Designing a minibinder against a Caulobacter head-tail adaptor protein

The target is the head-tail adaptor protein from Caulobacter: MRAGQLPERVRFEQRGLDRNGDRLGDWVADPAFETAAGFTWLRGGETAINARLQGVQPVVVRVRISQLLATVTTAFRVVDLATGDVFAIRSRILDRRARVLDFACDTGGTDG

The starting minibinder is: HLSPAARLLAESLERVYRRFLRGFDEDVREARRSGDREALERLVARYVEDEDMQPEALEAMKAMAREQIEDPEARALFLRALDEAEARQ

Modelled complex:
């Protein structure tokens, strides 16, 4: 594995527990979930172009597998530590051969 | 037929999902060589249980699995496992 293939820094965040024990609290910024990541911004295609015009930007976020990061689900979000940009996670795929996790994310327009 | 959101995800993840499903096909071929009839069910469970997908992503994965998984029995089991995962959401 090579550090130059994952040049970005991200943090995975989950909701904290509310008074009922449900994950509906504030997003938790836990340093243990900070890691090197690679971004693949999606180009081309009428659908991808239309999504960008509507403020939705798809991105694949790749990280190395670790015991902790394997617990990340689509209930988490991604924060780009350099920019503060936030991404919703739509899919998590384990690539066992490359020993990475690929997260299909977008900037999701909640008003869209 | 895919929803617009599932189509976006399928286009955005095409390379990732295709590689994932190709790995599954390879493992199915290996499992068939052993002759263990339950090995296929265990393989499907392992592949589906290792993933977390929102409804739109599940829809995209099902569409790609229908087109790409070579072994008919493995394809049916895989799609059934995805349907069960979708129902739990």
């Amino acid at each position: 594995m090579r550090a130059g293939q994952l040049p970005e820094r991200v943090r995975f965040e989950q909701r904290g527990l509310d008074r009922n024990g449900d994950r509906l609290g504030d997003w938790v910024a836990d340093p243990a979930f900070e890691t090197a990541a690679g971004f693949t911004w999606l180009r081309g295609g009428e659908t991808a172009i239309n999504a960008r015009l509507q403020g939705v930007q798809p991105v694949v976020v790749r990280v190395r597998i670790s015991q902790l990061l394997a617990t990340v689900t689509t209930a988490f979000r991604v924060v780009d530590l350099a920019t503060g940009d936030v991404f919703a996670i739509r899919s998590r795929i384990l690539d066992r051969r490359a020993r990475v996790l690929d997260f299909a994310c977008d900037t999701g327009g909640t008003d869209g | 037929h895919l929803s617009p959101a599932a189509r976006l995800l399928a286009e955005s993840l095409e390379r990732v999902y295709r590689r994932f499903l190709r790995g599954f096909d390879e493992d199915v071929r290996e499992a068939r060589r052993s002759g263990d009839r339950e090995a296929l069910e265990r393989l499907v469970a392992r592949y589906v249980e290792d993933e977390d997908m929102q409804p739109e992503a599940l829809e995209a994965m099902k569409a790609m699995a229908r087109e790409q998984i070579e072994d008919p029995e493995a394809r049916a089991l895989f799609l059934r496992a995805l349907d069960e995962a979708e129902a739990r959401q």

All structures and binding effects here are predicted rather than measured, and they may be mistaken.

What happens when the binder takes R46->L and E51->D together? R46, in its second helix, sits near the like-charged target R96, while E51, in its short strand, lies against target I93 and L94 and hydrogen bonds to the L94 backbone. Predicted affinity hardly moves, so the starting design remains the incumbent. L46 rests against R96 without the charge repulsion, and D51 keeps the hydrogen bond but loses side-chain packing on L94. A gain and a loss may cancel, or neither may matter much.

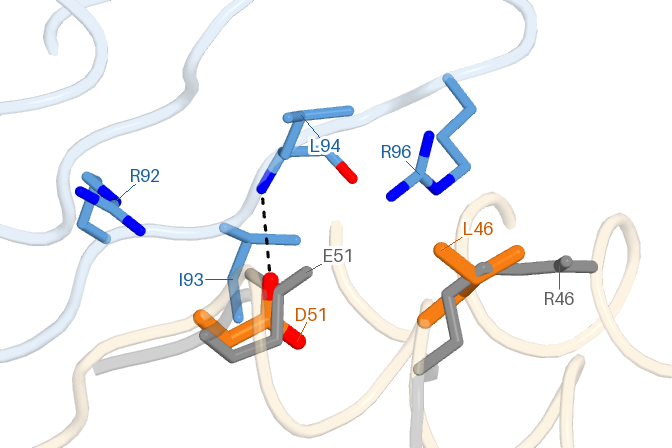
R46->L and E51->D near target I93, L94 and R96, with old side chains in gray, new ones in orange and target residues in blue. These views use one predicted model apiece and draw its polar contacts as dashes; the discussion ignores those that don't recur across predictions.

How does G23->N fare in the binder's first helix, where the glycine has no consistent contact with the target? The variant ranks higher and becomes the incumbent. N23 lies against target R97 and hydrogen bonds to it through both side chain and backbone. The likely benefit is a small polar group that engages an arginine the glycine could not hold.

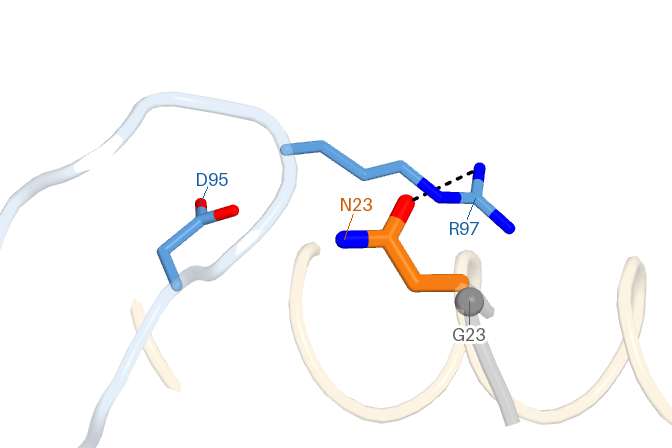
G23->N beside target D95 and R97.

What about Q54->D, just past the binder's strand? Q54 touches target T74 and R90, pairs backbones with R90 and makes a further hydrogen bond to it. Predicted affinity decreases, and Q54 stays. The aspartate forms a salt bridge with R90 but no longer reaches T74, and binder N23 loses its backbone bond to target R97. Glutamine's reach seems to be worth more here than a complementary charge.

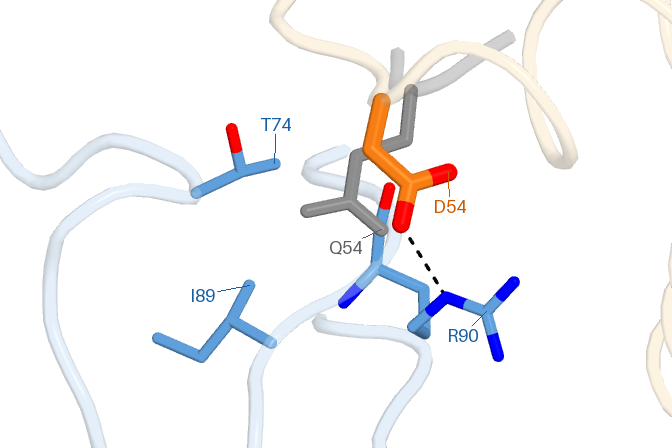
Q54->D with target T74, I89 and R90.

What does A57->V do in the binder's third helix, where the alanine only grazes target R90 and S91? Predicted affinity falls sharply, and the substitution is dropped. Valine does press against both residues, but contacts disappear elsewhere, including those of binder L9 with target R90 and binder V16 with target D102. A branched side chain probably acts as a wedge in this tight spot.

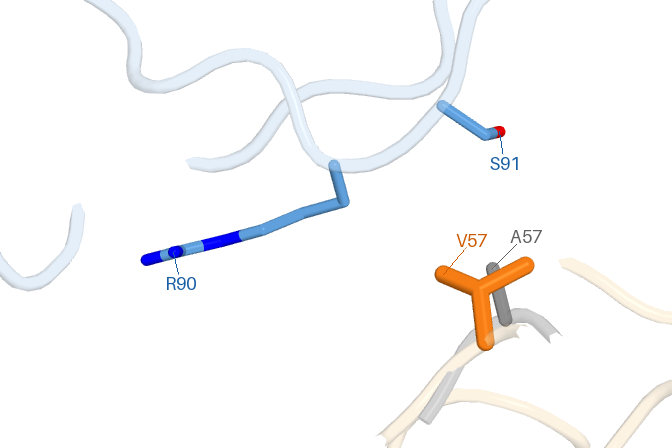
A57->V facing target R90 and S91.

How does the binder's strand respond to D52->V with M53->G? D52 contacts target T73 and T74, hydrogen bonds to T74 and pairs backbones with R92, while M53 only brushes target T74, R90 and S91. The pair is superior by the score, and both substitutions carry forward. V52 gives up the threonines, keeps the backbone pairing and leans on R92, while G53 still makes little contact. Binder D50 also gains a backbone bond with target L94, although binder E51 loses its hold on that residue. Valine suits strands and may help the two backbones align, but this round cannot separate its effect from the glycine's.

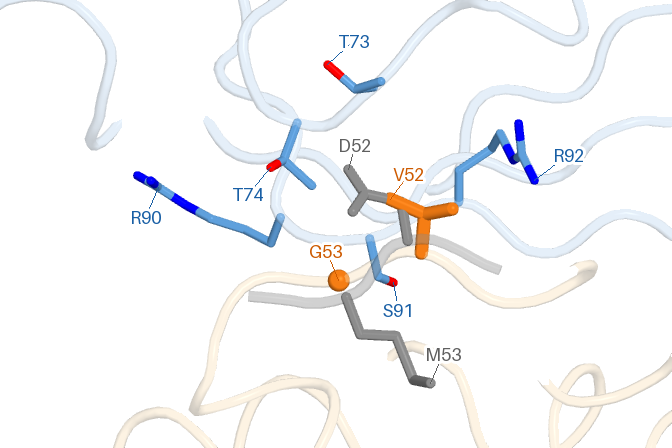
D52->V and M53->G along target T73, T74, R90, S91 and R92.

What comes of E26->R, at a first-helix glutamate that forms a salt bridge with target R97? The variant ranks far lower and is discarded. It has no reliable docked arrangement, so there are no new contacts to read. Replacing an attraction to R97 with a repulsion is the likely cause.

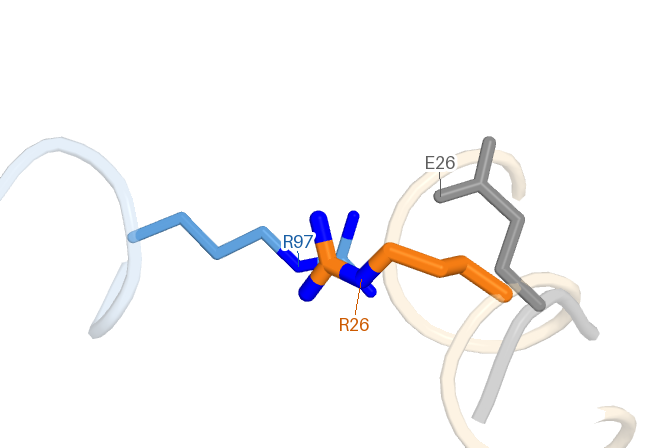
E26->R near target R97, with the variant laid onto the earlier design's pose.

What is the effect of Y17->V, where the binder's first helix rests a tyrosine on target I93? Predicted affinity decreases steeply, so the incumbent keeps Y17. Valine scarcely reaches I93. Binder M61 now touches that residue, but binder L13 loses target V60 and binder R19 loses its salt bridge with target D95. The large ring probably both covers the isoleucine and helps seat the helix.

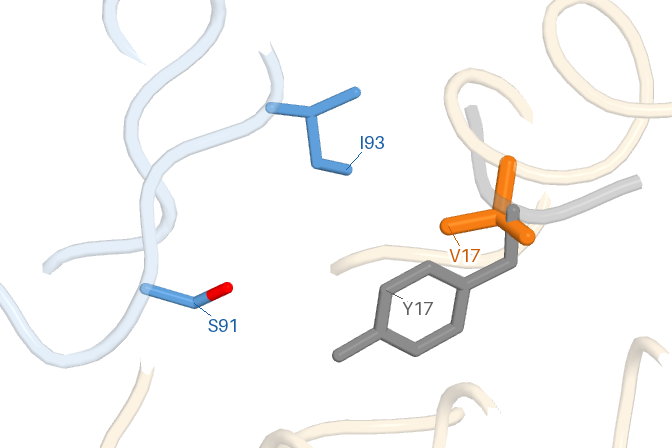
Y17->V next to target S91 and I93.

How do L9->I and L13->F work out on the same helix? Binder L9 lies against target R90, and L13 against target V60 and A104. Predicted affinity rises, making this the new incumbent. I9 keeps the R90 contact, while F13 holds on to V60 and A104 and spreads to target S91, I93, D102 and F103. An aromatic ring covering more of the target's sheet is a plausible explanation, though neither substitution is tested alone.

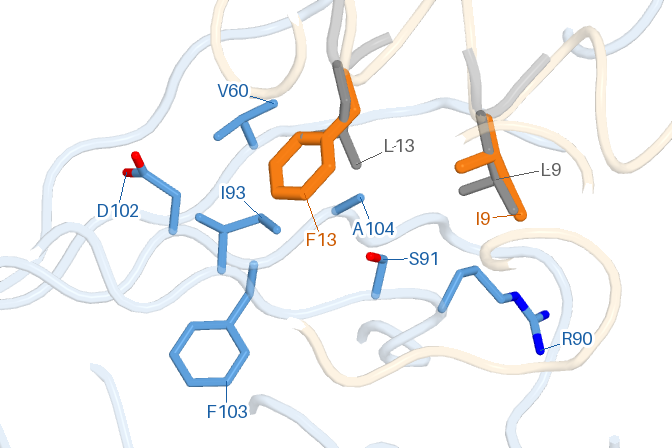
L9->I and L13->F with target V60, R90, S91, I93, D102, F103 and A104.

And E26->D, another substitution at the binder glutamate that pairs with target R97? The design ranks about level with the incumbent, which keeps E26. Aspartate preserves the salt bridge. Farther away, binder F13 trades target S91, I93 and D102 for L42 and P58 at no evident cost. Taken with the arginine variant, this suggests that charge matters more than length at position 26.

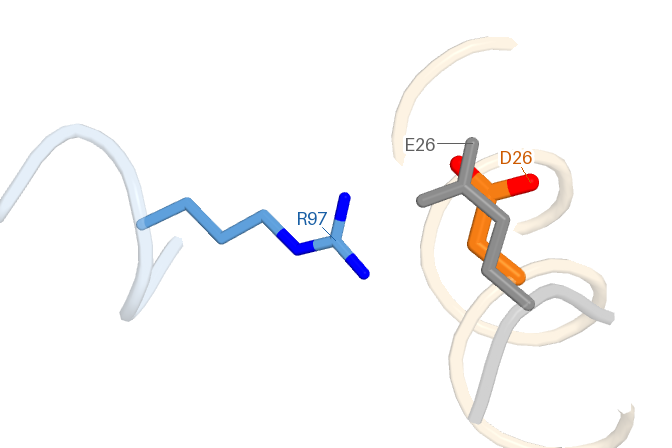
E26->D beside target R97.

What follows from combining D27->F and E49->K? Binder D27, in the first helix, also forms a salt bridge with target R97, and E49, in the second, lightly touches target R92. The result is far inferior by the score, and neither substitution is kept. The predicted complex is too uncertain to show contacts. Losing the salt bridge could hurt, as could putting a lysine near an arginine, and the two effects cannot be told apart.

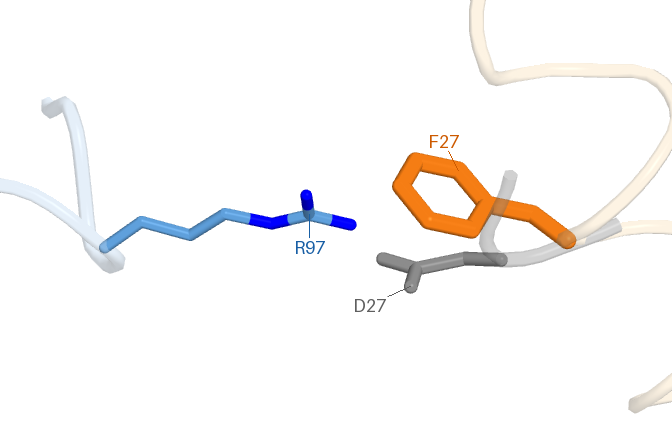
D27->F near target R97, with the variant laid onto the earlier design's pose.

What does G53->N bring to the binder's strand, where the glycine just skims target T74, R90 and S91? Predicted affinity increases, and N53 joins the incumbent. It hydrogen bonds to target S91, and binder Q54 gains a bond to the backbone of target I89, although binder V52 loses a backbone bond to S91. Asparagine seems to supply a polar partner that neither methionine nor glycine offered, and it may also steady the strand relative to glycine.

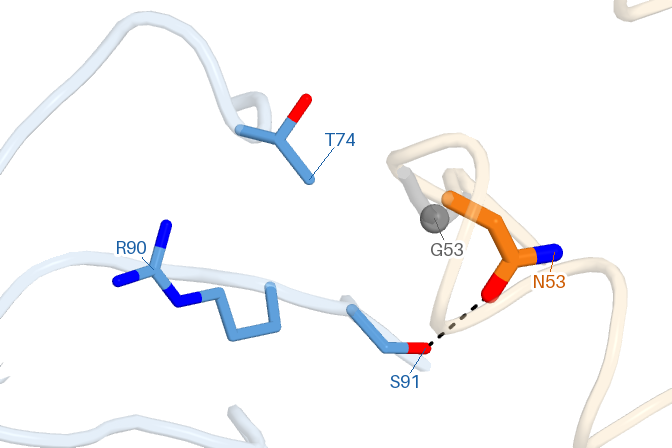
G53->N with target T74, R90 and S91.

How does N23->L compare, given that the binder's asparagine rests against target R97 and hydrogen bonds to it? It ranks much lower, and N23 is retained. No dependable binding arrangement emerges. Leucine is similar in size, but its side chain cannot hydrogen bond. Since glycine was tolerated here, the lost bonds may be only part of the reason, with nonpolar bulk also fitting poorly in charged surroundings.

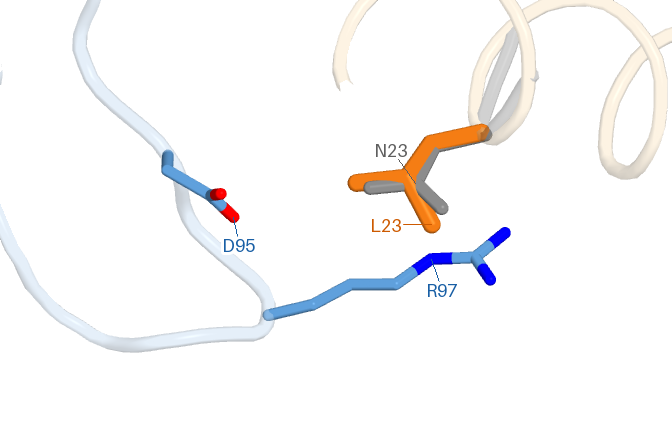
N23->L near target D95 and R97, with the variant laid onto the earlier design's pose.

What happens with E11->D, early in the binder's first helix, where the glutamate touches and hydrogen bonds to target T47? Predicted affinity is essentially unchanged, and E11 stays. Aspartate makes the same contacts, so the threonine appears to be within reach of either acid.

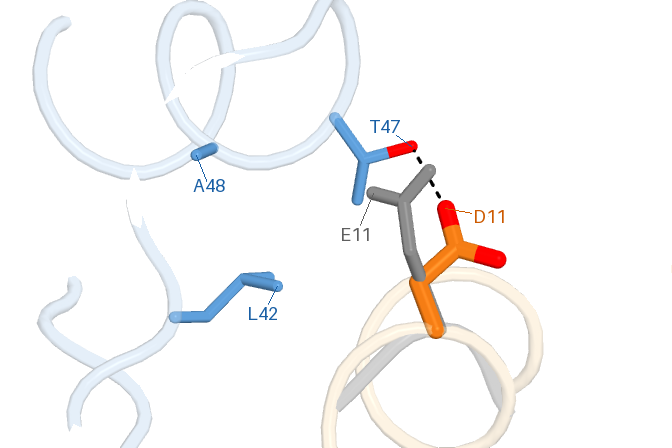
E11->D near target L42, T47 and A48.

What about V52->I, at the binder strand residue that pairs backbones with target R92 and leans against it? The two designs are comparable by the score, and valine remains. Isoleucine keeps both interactions, and a salt bridge appears elsewhere between binder R19 and target D102 without clear benefit. Both side chains are branched and favor strands, and the extra carbon finds no new partner.

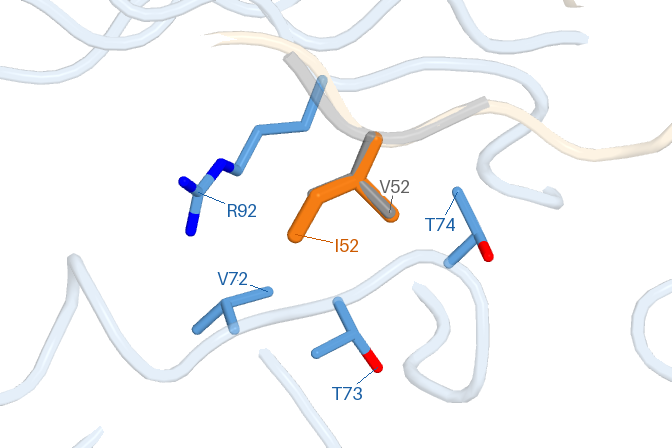
V52->I among target V72, T73, T74 and R92.

How does the binder take Y47->W together with E51->D? Y47, in its second helix, makes only glancing contact with target R97, and E51 lies against target I93. Predicted affinity falls a long way, and the incumbent stands. W47 finds no stable target contact. D51 keeps I93 and hydrogen bonds to the backbone of target L94, but binder D50 loses its backbone pairing with L94 and binder Q54 its bond to target I89. Because E51->D was part of a neutral pair earlier, suspicion leans toward the bulky tryptophan, but the strand has changed since then and neither substitution is isolated.

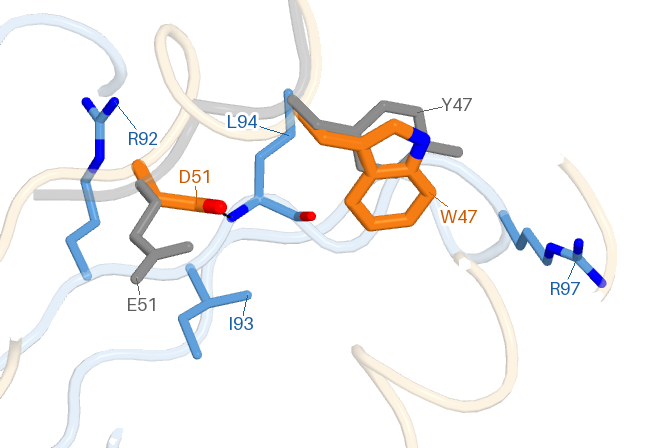
Y47->W and E51->D with target R92, I93, L94 and R97.

What does I9->V do, where the binder's isoleucine lies against target R90? The variant ranks about the same, so I9 is kept. Valine maintains the contact, as leucine did at the start, suggesting that this spot accepts a range of aliphatic side chains.

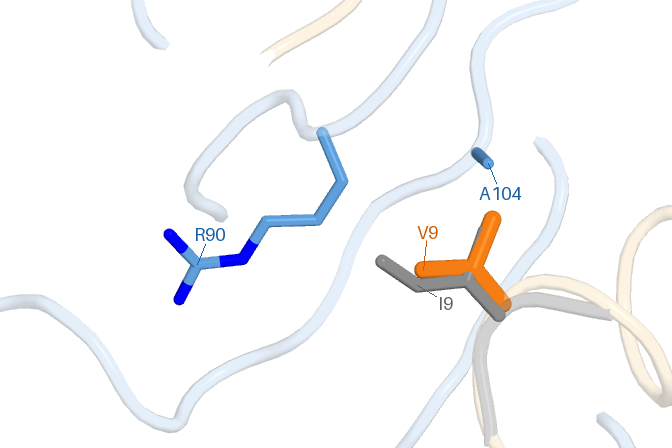
I9->V near target R90 and A104.

The best design overall carries L9->I, L13->F, G23->N, D52->V and M53->N, the last by way of glycine. It ranks far higher than the starting design, and its interface is predicted with confidence.

Its sequence is: HLSPAARLIAESFERVYRRFLRNFDEDVREARRSGDREALERLVARYVEDEVNQPEALEAMKAMAREQIEDPEARALFLRALDEAEARQ

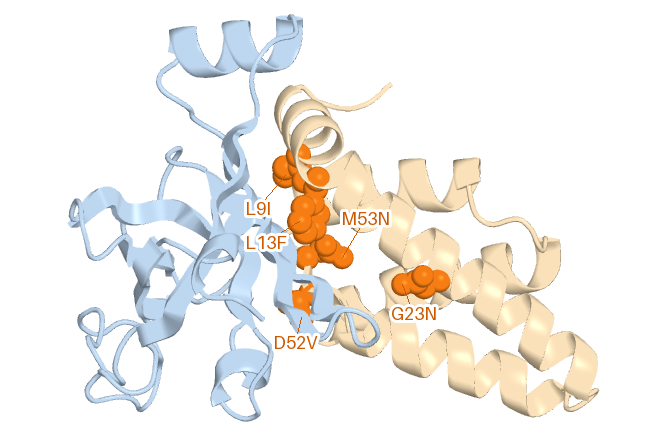
The whole final complex, with the target in pale blue, the binder in pale orange and side chains that differ from the start as orange spheres.

For this target, the predictions favor a helix that covers the sheet around target V60, I93 and A104 with large nonpolar side chains. Binder F13 and Y17 do this, supported by the untested V16 and F20, and shrinking Y17 to valine is costly. Toward the start of that helix there is more freedom, with isoleucine or valine serving at binder position 9 and either acid at 11.

The predictions also favor a short binder strand paired with the target backbone from R90 to L94. That segment does best with D50, valine or isoleucine at 52, an asparagine at 53 to bond with target S91, and a glutamine at 54 to span target T74 and R90. Just beyond it, binder position 57 appears to need something as small as alanine.

Around target R97, the favored partners are polar and acidic: binder N23, either acid at 26 and probably D27. The things to avoid are a positive charge at 26, leucine at 23, valine at 57 and aspartate at 54, despite its salt bridge. D27->F with E49->K and Y47->W with E51->D are also disfavored, though only the pairs can be judged.